Substitutions at the interface of a nanobody and an Amphritea protein

The starting design was a nanobody (VHH) that sat against a loop, neighbouring strands and a helix of its target, a dinitrogenase iron-molybdenum cofactor biosynthesis domain-containing protein from Amphritea. All structures and effects on binding described here came from computed predictions, not laboratory tests.

Target sequence: MKIAVASRDGVTVAEHVGKCKNWIVFQVDTTGASPLAEPHLKMLELITLPKALVFHHYKNDAPHPLASCVALIGASAGEGFVSKTALLGIEAVMTDESDPAQAVRDYLNHQALPIESHLLGDLNTNDGGFFSSEH

Starting design: QVQLVESGGGSVQAGGSLRLSCAASGYTSSIIGMAWFRQAPGKGDERVAVISEVFDYINYADSVKGRFTISQDNAKNTVYLQMNSLKPEDTALYYCASRVFDPGDDGNLNWGQGTQVTVSS

Numbering runs sequentially along each chain and follows no antibody scheme. All substitutions were in the binder, and target residues are labelled as such.

In CDR1, I32 lay against target G10, M43 and L46, and A35 against target V11. Framework R47 formed a salt bridge with target D9, which V50, S52 and Y57 of CDR2 also touched, while F55 reached across to target L46. CDR3 ran along target M43 to E45 and met target D99 and R105. This design was the first reference, meaning the best design so far, against which each variant was judged.

The predicted affinity for R99V+F101V was severely compromised. R99 had formed a salt bridge with target D99 and hydrogen bonds to the backbone of target G10 and V11, while F101 had covered target M43, L44 and E45. The variant could not be placed reliably. Valine probably lacked the reach for these roles, although neither substitution was tested alone.

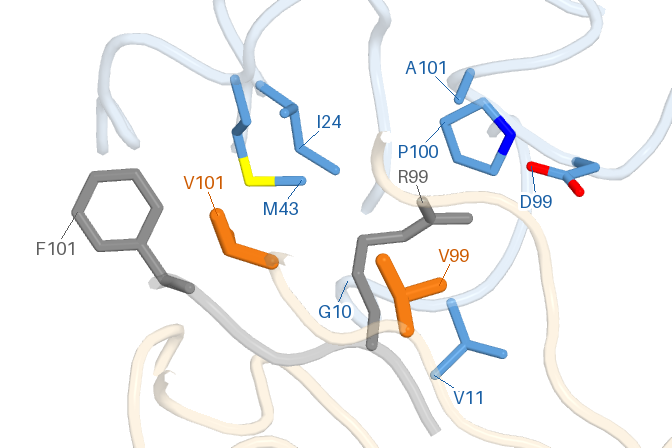
R99V+F101V near target G10, V11, M43 and D99, with old side chains gray, new ones orange and target residues blue. Each close-up shows one of several predicted models, with close polar atoms joined by dashes; only those that persist from model to model count as bonds in the text.

When S52F+D106F+N108D was introduced into the reference, predicted binding weakened greatly. S52 had touched target D9, while D106 and N108 had held target R105 by a salt bridge and a hydrogen bond. No dependable arrangement emerged, so crowding by the new rings and loss of the charge pair remained only possible causes.

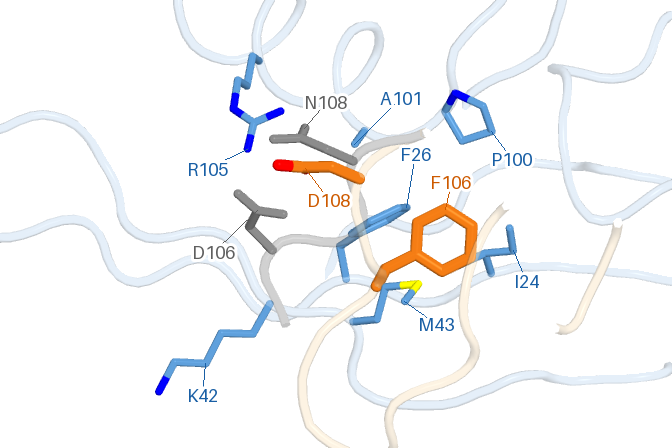
D106F+N108D laid onto the earlier design's pose, near target F26, M43 and R105.

Upon F55W+Y57L, the complex was predicted to form far less readily. F55 had rested against target R8, G10, N22 and L46, and Y57 against target R8 and D9. The new contacts were uncertain, but enlarging one ring while removing the other may have spoiled the fit around the target loop.

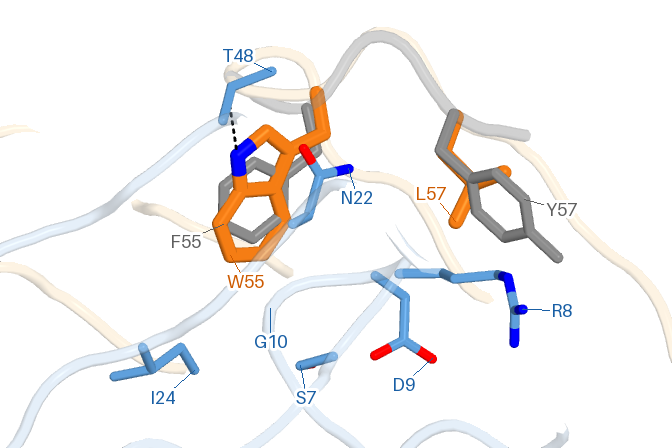
F55W+Y57L near target R8, D9, G10 and N22.

The G33L+A35V+G107F variant was expected to bind much more weakly than the reference. G33 had grazed target D9 and V11, A35 had met target V11, and G107 had skimmed target F26, M43 and A101. No trustworthy placement resulted. Every substitution added bulk, possibly where there was no room, and replacing glycine also restricts how a backbone can bend.

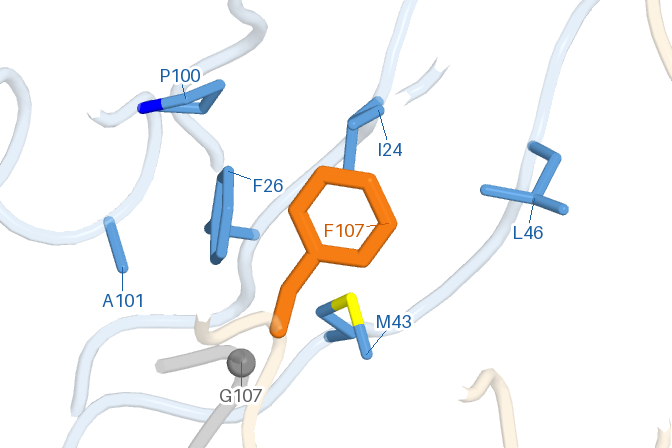
G107F laid onto the earlier design's pose, near target F26, M43 and A101.

The G107L+L109W variant bound far less tightly than the reference in the prediction. G107 had lain lightly against the target near its F26, and L109 against target V11 and D99. The binder's position became uncertain, perhaps because the larger side chains kept CDR3 from settling onto the surface.

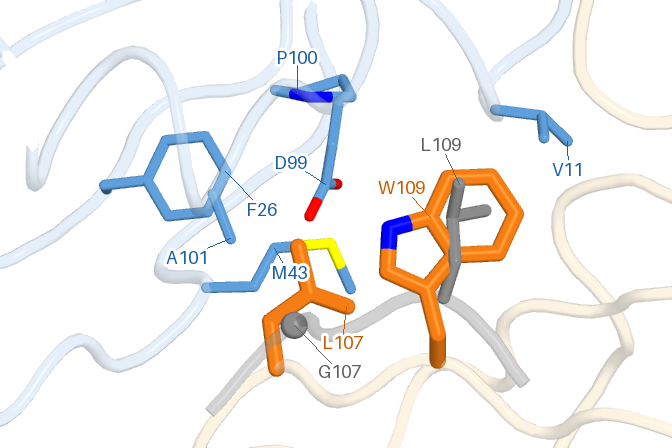
G107L+L109W near target V11, F26, M43 and D99.

For F55I+G104R+D106E, computed affinity fell sharply. The variant removed the ring beside target G10 and L46, put a positive charge near target K42 and lengthened the acid that had paired with target R105. Any of these could have hurt, and there was no reliable structure to distinguish them.

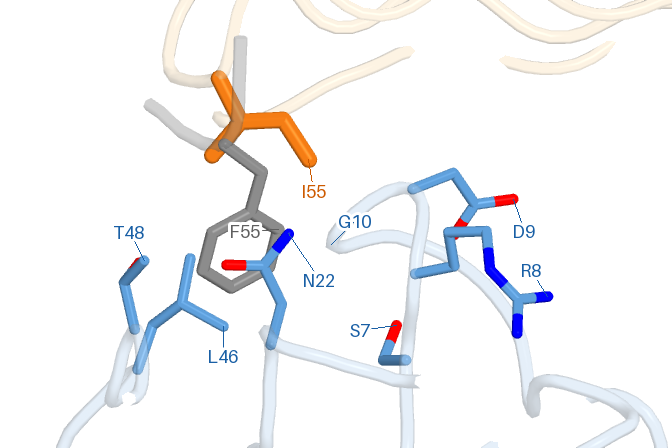
F55I near target R8, G10, N22 and L46.

With D106Y+L109D in the reference, modelled binding was greatly weakened. Tyrosine could not preserve the salt bridge to target R105, and aspartate brought a negative charge to where leucine had met target V11 and D99. Repulsion between the acids was plausible, though the new contacts could not be established.

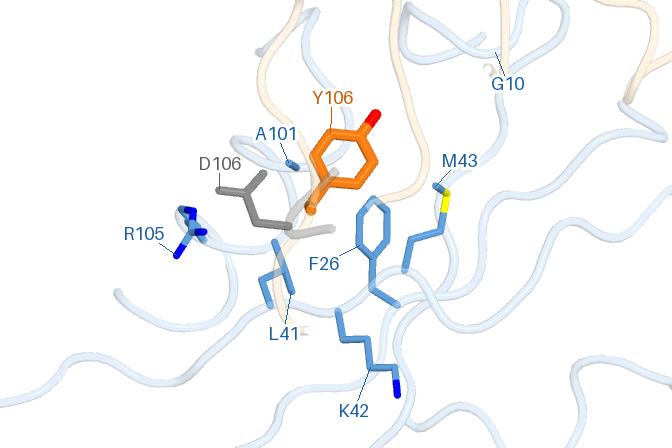
D106Y near target F26, L41, M43 and R105.

Upon F55L+L109V, the modelled complex formed far less readily. Both positions stayed hydrophobic but shrank, and no convincing arrangement was found. Hydrophobicity alone seemed insufficient: the flat ring near target G10, leucine's reach toward target V11, or both may have mattered.

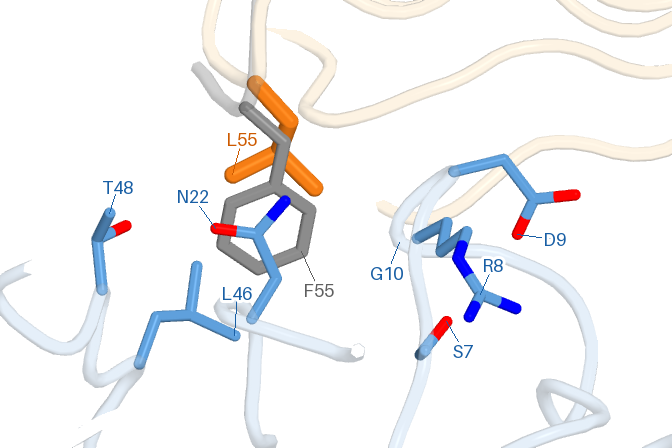
F55L near target R8, G10, N22 and L46.

The F55Y+L109N variant was expected to bind more weakly than the reference. Y55 kept target G10 and N22 and gained target D9, but lost target R8 and L46. N109 stayed against target D99 and traded packing against target V11 for a hydrogen bond to its backbone. Elsewhere, F37 gained target T12, but I32 lost target M43, R99 its hydrogen bond to target V11, and D106 its salt bridge. The gains apparently did not repay these losses.

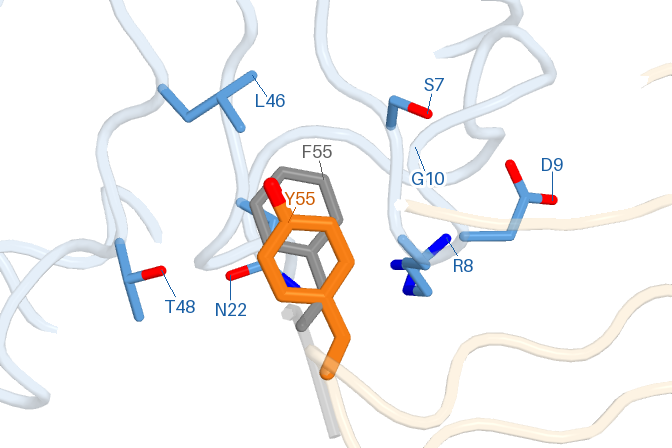
F55Y near target D9, G10, N22 and L46.

The G33A+D105S+L109K variant was predicted to bind far less tightly than the reference. D105 had bonded to target M43 through its backbone, which serine could in principle also do. With no credible placement to inspect, the likelier suspects were the added methyl near target D9 and the lysine charge beside hydrophobic target V11, despite the nearby acid of target D99.

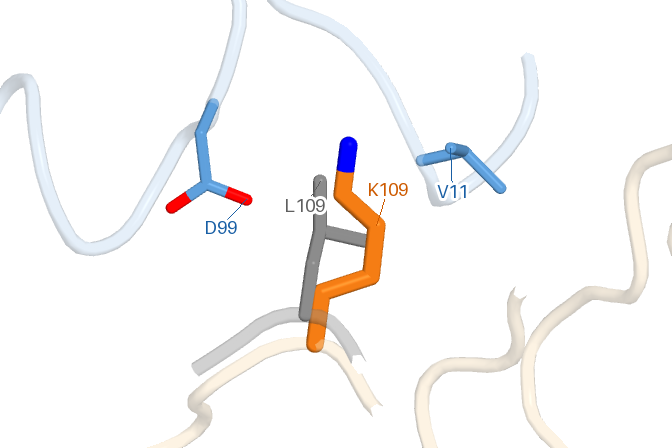
L109K near target V11 and D99.

The predicted affinity for D106V+N108P was greatly improved. V106 gave up the salt bridge and nestled against target F26, L41, K42 and M43, while its backbone hydrogen-bonded to the backbone of target L41 and to target R105. P108 lost the asparagine's bond to target R105 and only brushed target D99. The backbones of D102 and L109 gained hydrogen bonds to target M43 and D99, respectively, although R99 lost its bonds to target G10 and V11 and its contact with target P100.

Valine probably suited this largely hydrophobic patch, and proline may have stiffened the loop in a suitable shape, but their contributions were not separated. Both were carried forward in the new reference.

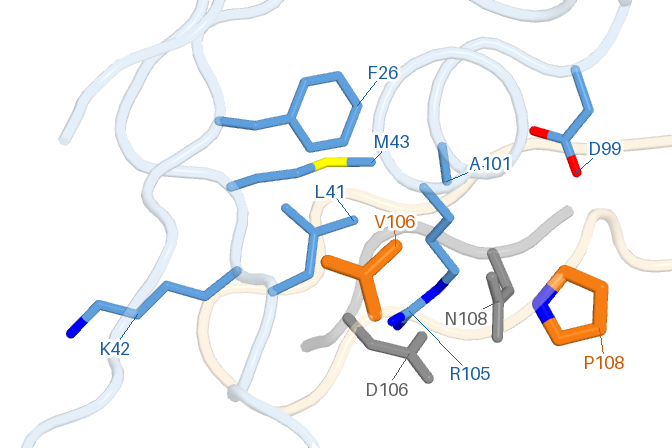
D106V+N108P near target F26, L41, M43, D99 and R105.

When M34N+V54I+G104I was introduced, predicted binding improved. The longer I54 rested against target L46, which valine had scarcely reached. N34 remained marginal to target V11, as did I104 to target L41 and K42, and L109 lost its packing against target D99. Better hydrophobic contact at position 54 was a plausible but untested explanation. All three substitutions joined the reference.

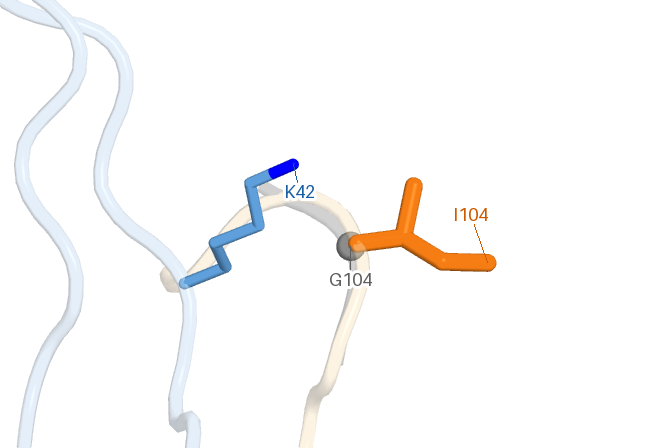
G104I near target K42.

Upon I32V+V50A, the complex was predicted to form more readily. V32 kept target G10 and L46 but released target M43, and A50 still met target D9. R47 lost a hydrogen bond to target T12, and R99 its contact with target G10. These contacts did not explain the gain. The variant became the reference.

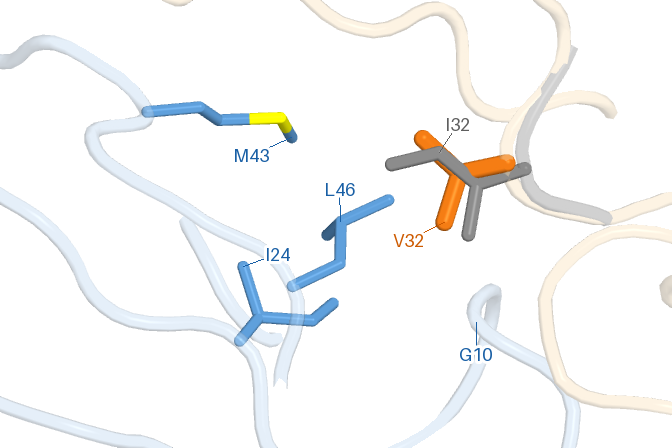
I32V near target G10, M43 and L46.

The V32T+F55R variant was expected to bind much more weakly than the reference. T32 retained valine's contacts and added a hydrogen bond to the backbone of target G10. F55 had by now covered target G10, N22, I24 and L46, whereas R55 kept only target N22, hydrogen-bonding to it and to the backbone of target W23. The new polar bonds seemingly could not replace the ring's hydrophobic coverage.

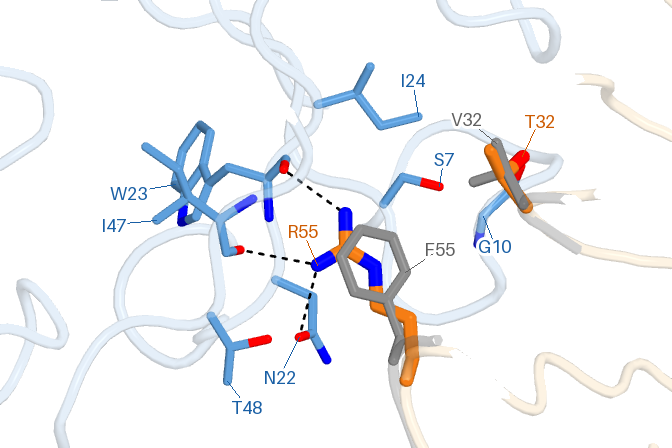
V32T+F55R near target G10, N22, W23 and I24.

The G33S+R99N variant bound less tightly than the reference in the prediction. S33 made closer contact with target G10, and N99 hydrogen-bonded to that residue's backbone. However, arginine's salt bridge with target D99 and contact with target M43 disappeared, and S52 lost target D9. Losing the long, charged side chain may have outweighed the gains.

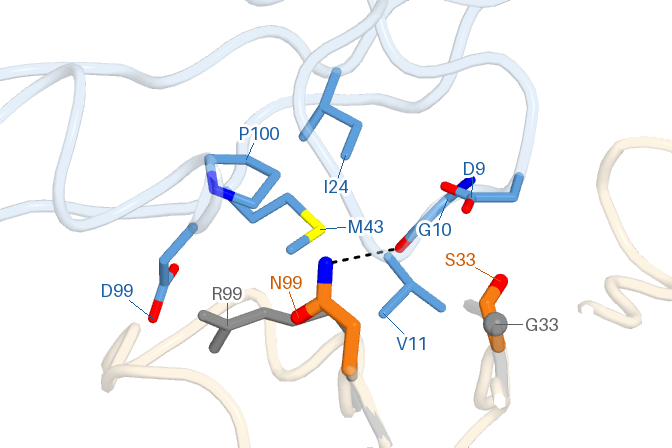
G33S+R99N near target G10, M43 and D99.

The best design overall carried I32V+M34N+V50A+V54I+G104I+D106V+N108P. It was predicted to bind far better than the start, with a confidently modelled interface.

Final design: QVQLVESGGGSVQAGGSLRLSCAASGYTSSIVGNAWFRQAPGKGDERVAAISEIFDYINYADSVKGRFTISQDNAKNTVYLQMNSLKPEDTALYYCASRVFDPIDVGPLNWGQGTQVTVSS

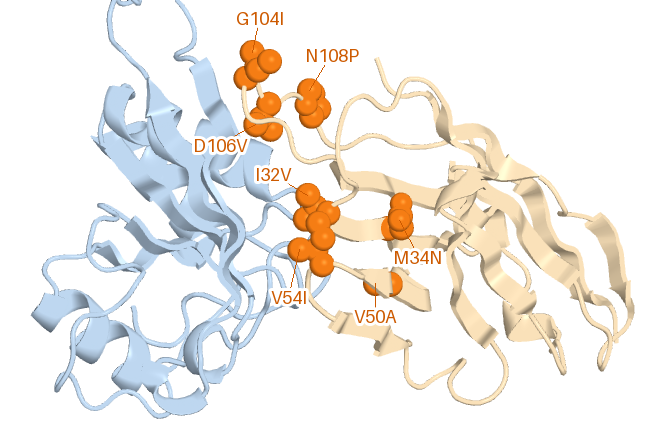
The whole final complex, with the target pale blue, the binder pale orange and side chains that differ from the start as orange spheres.

The predictions favored a binder that covered the target's hydrophobic strand residues with well-fitted nonpolar side chains. That meant valine at 106, paired with proline at 108, for the patch around target F26, L41 and M43, with backbone hydrogen bonds along that strand. It also meant aliphatic residues at 32 and 54 and phenylalanines at 55 and 101 around target L46. The favored design kept R47 and R99 opposite target D9 and D99, small side chains at 50 and 52 and Y57 beside target D9, and A35 and L109 against target V11.

The predictions disfavored every variant that replaced F55, R99 or L109, or enlarged G33 or G107, although each such substitution came with others. They argued against trading nonpolar packing for extra side-chain hydrogen bonds, and against treating every salt bridge as essential, since the largest predicted gain came with the loss of the one to target R105.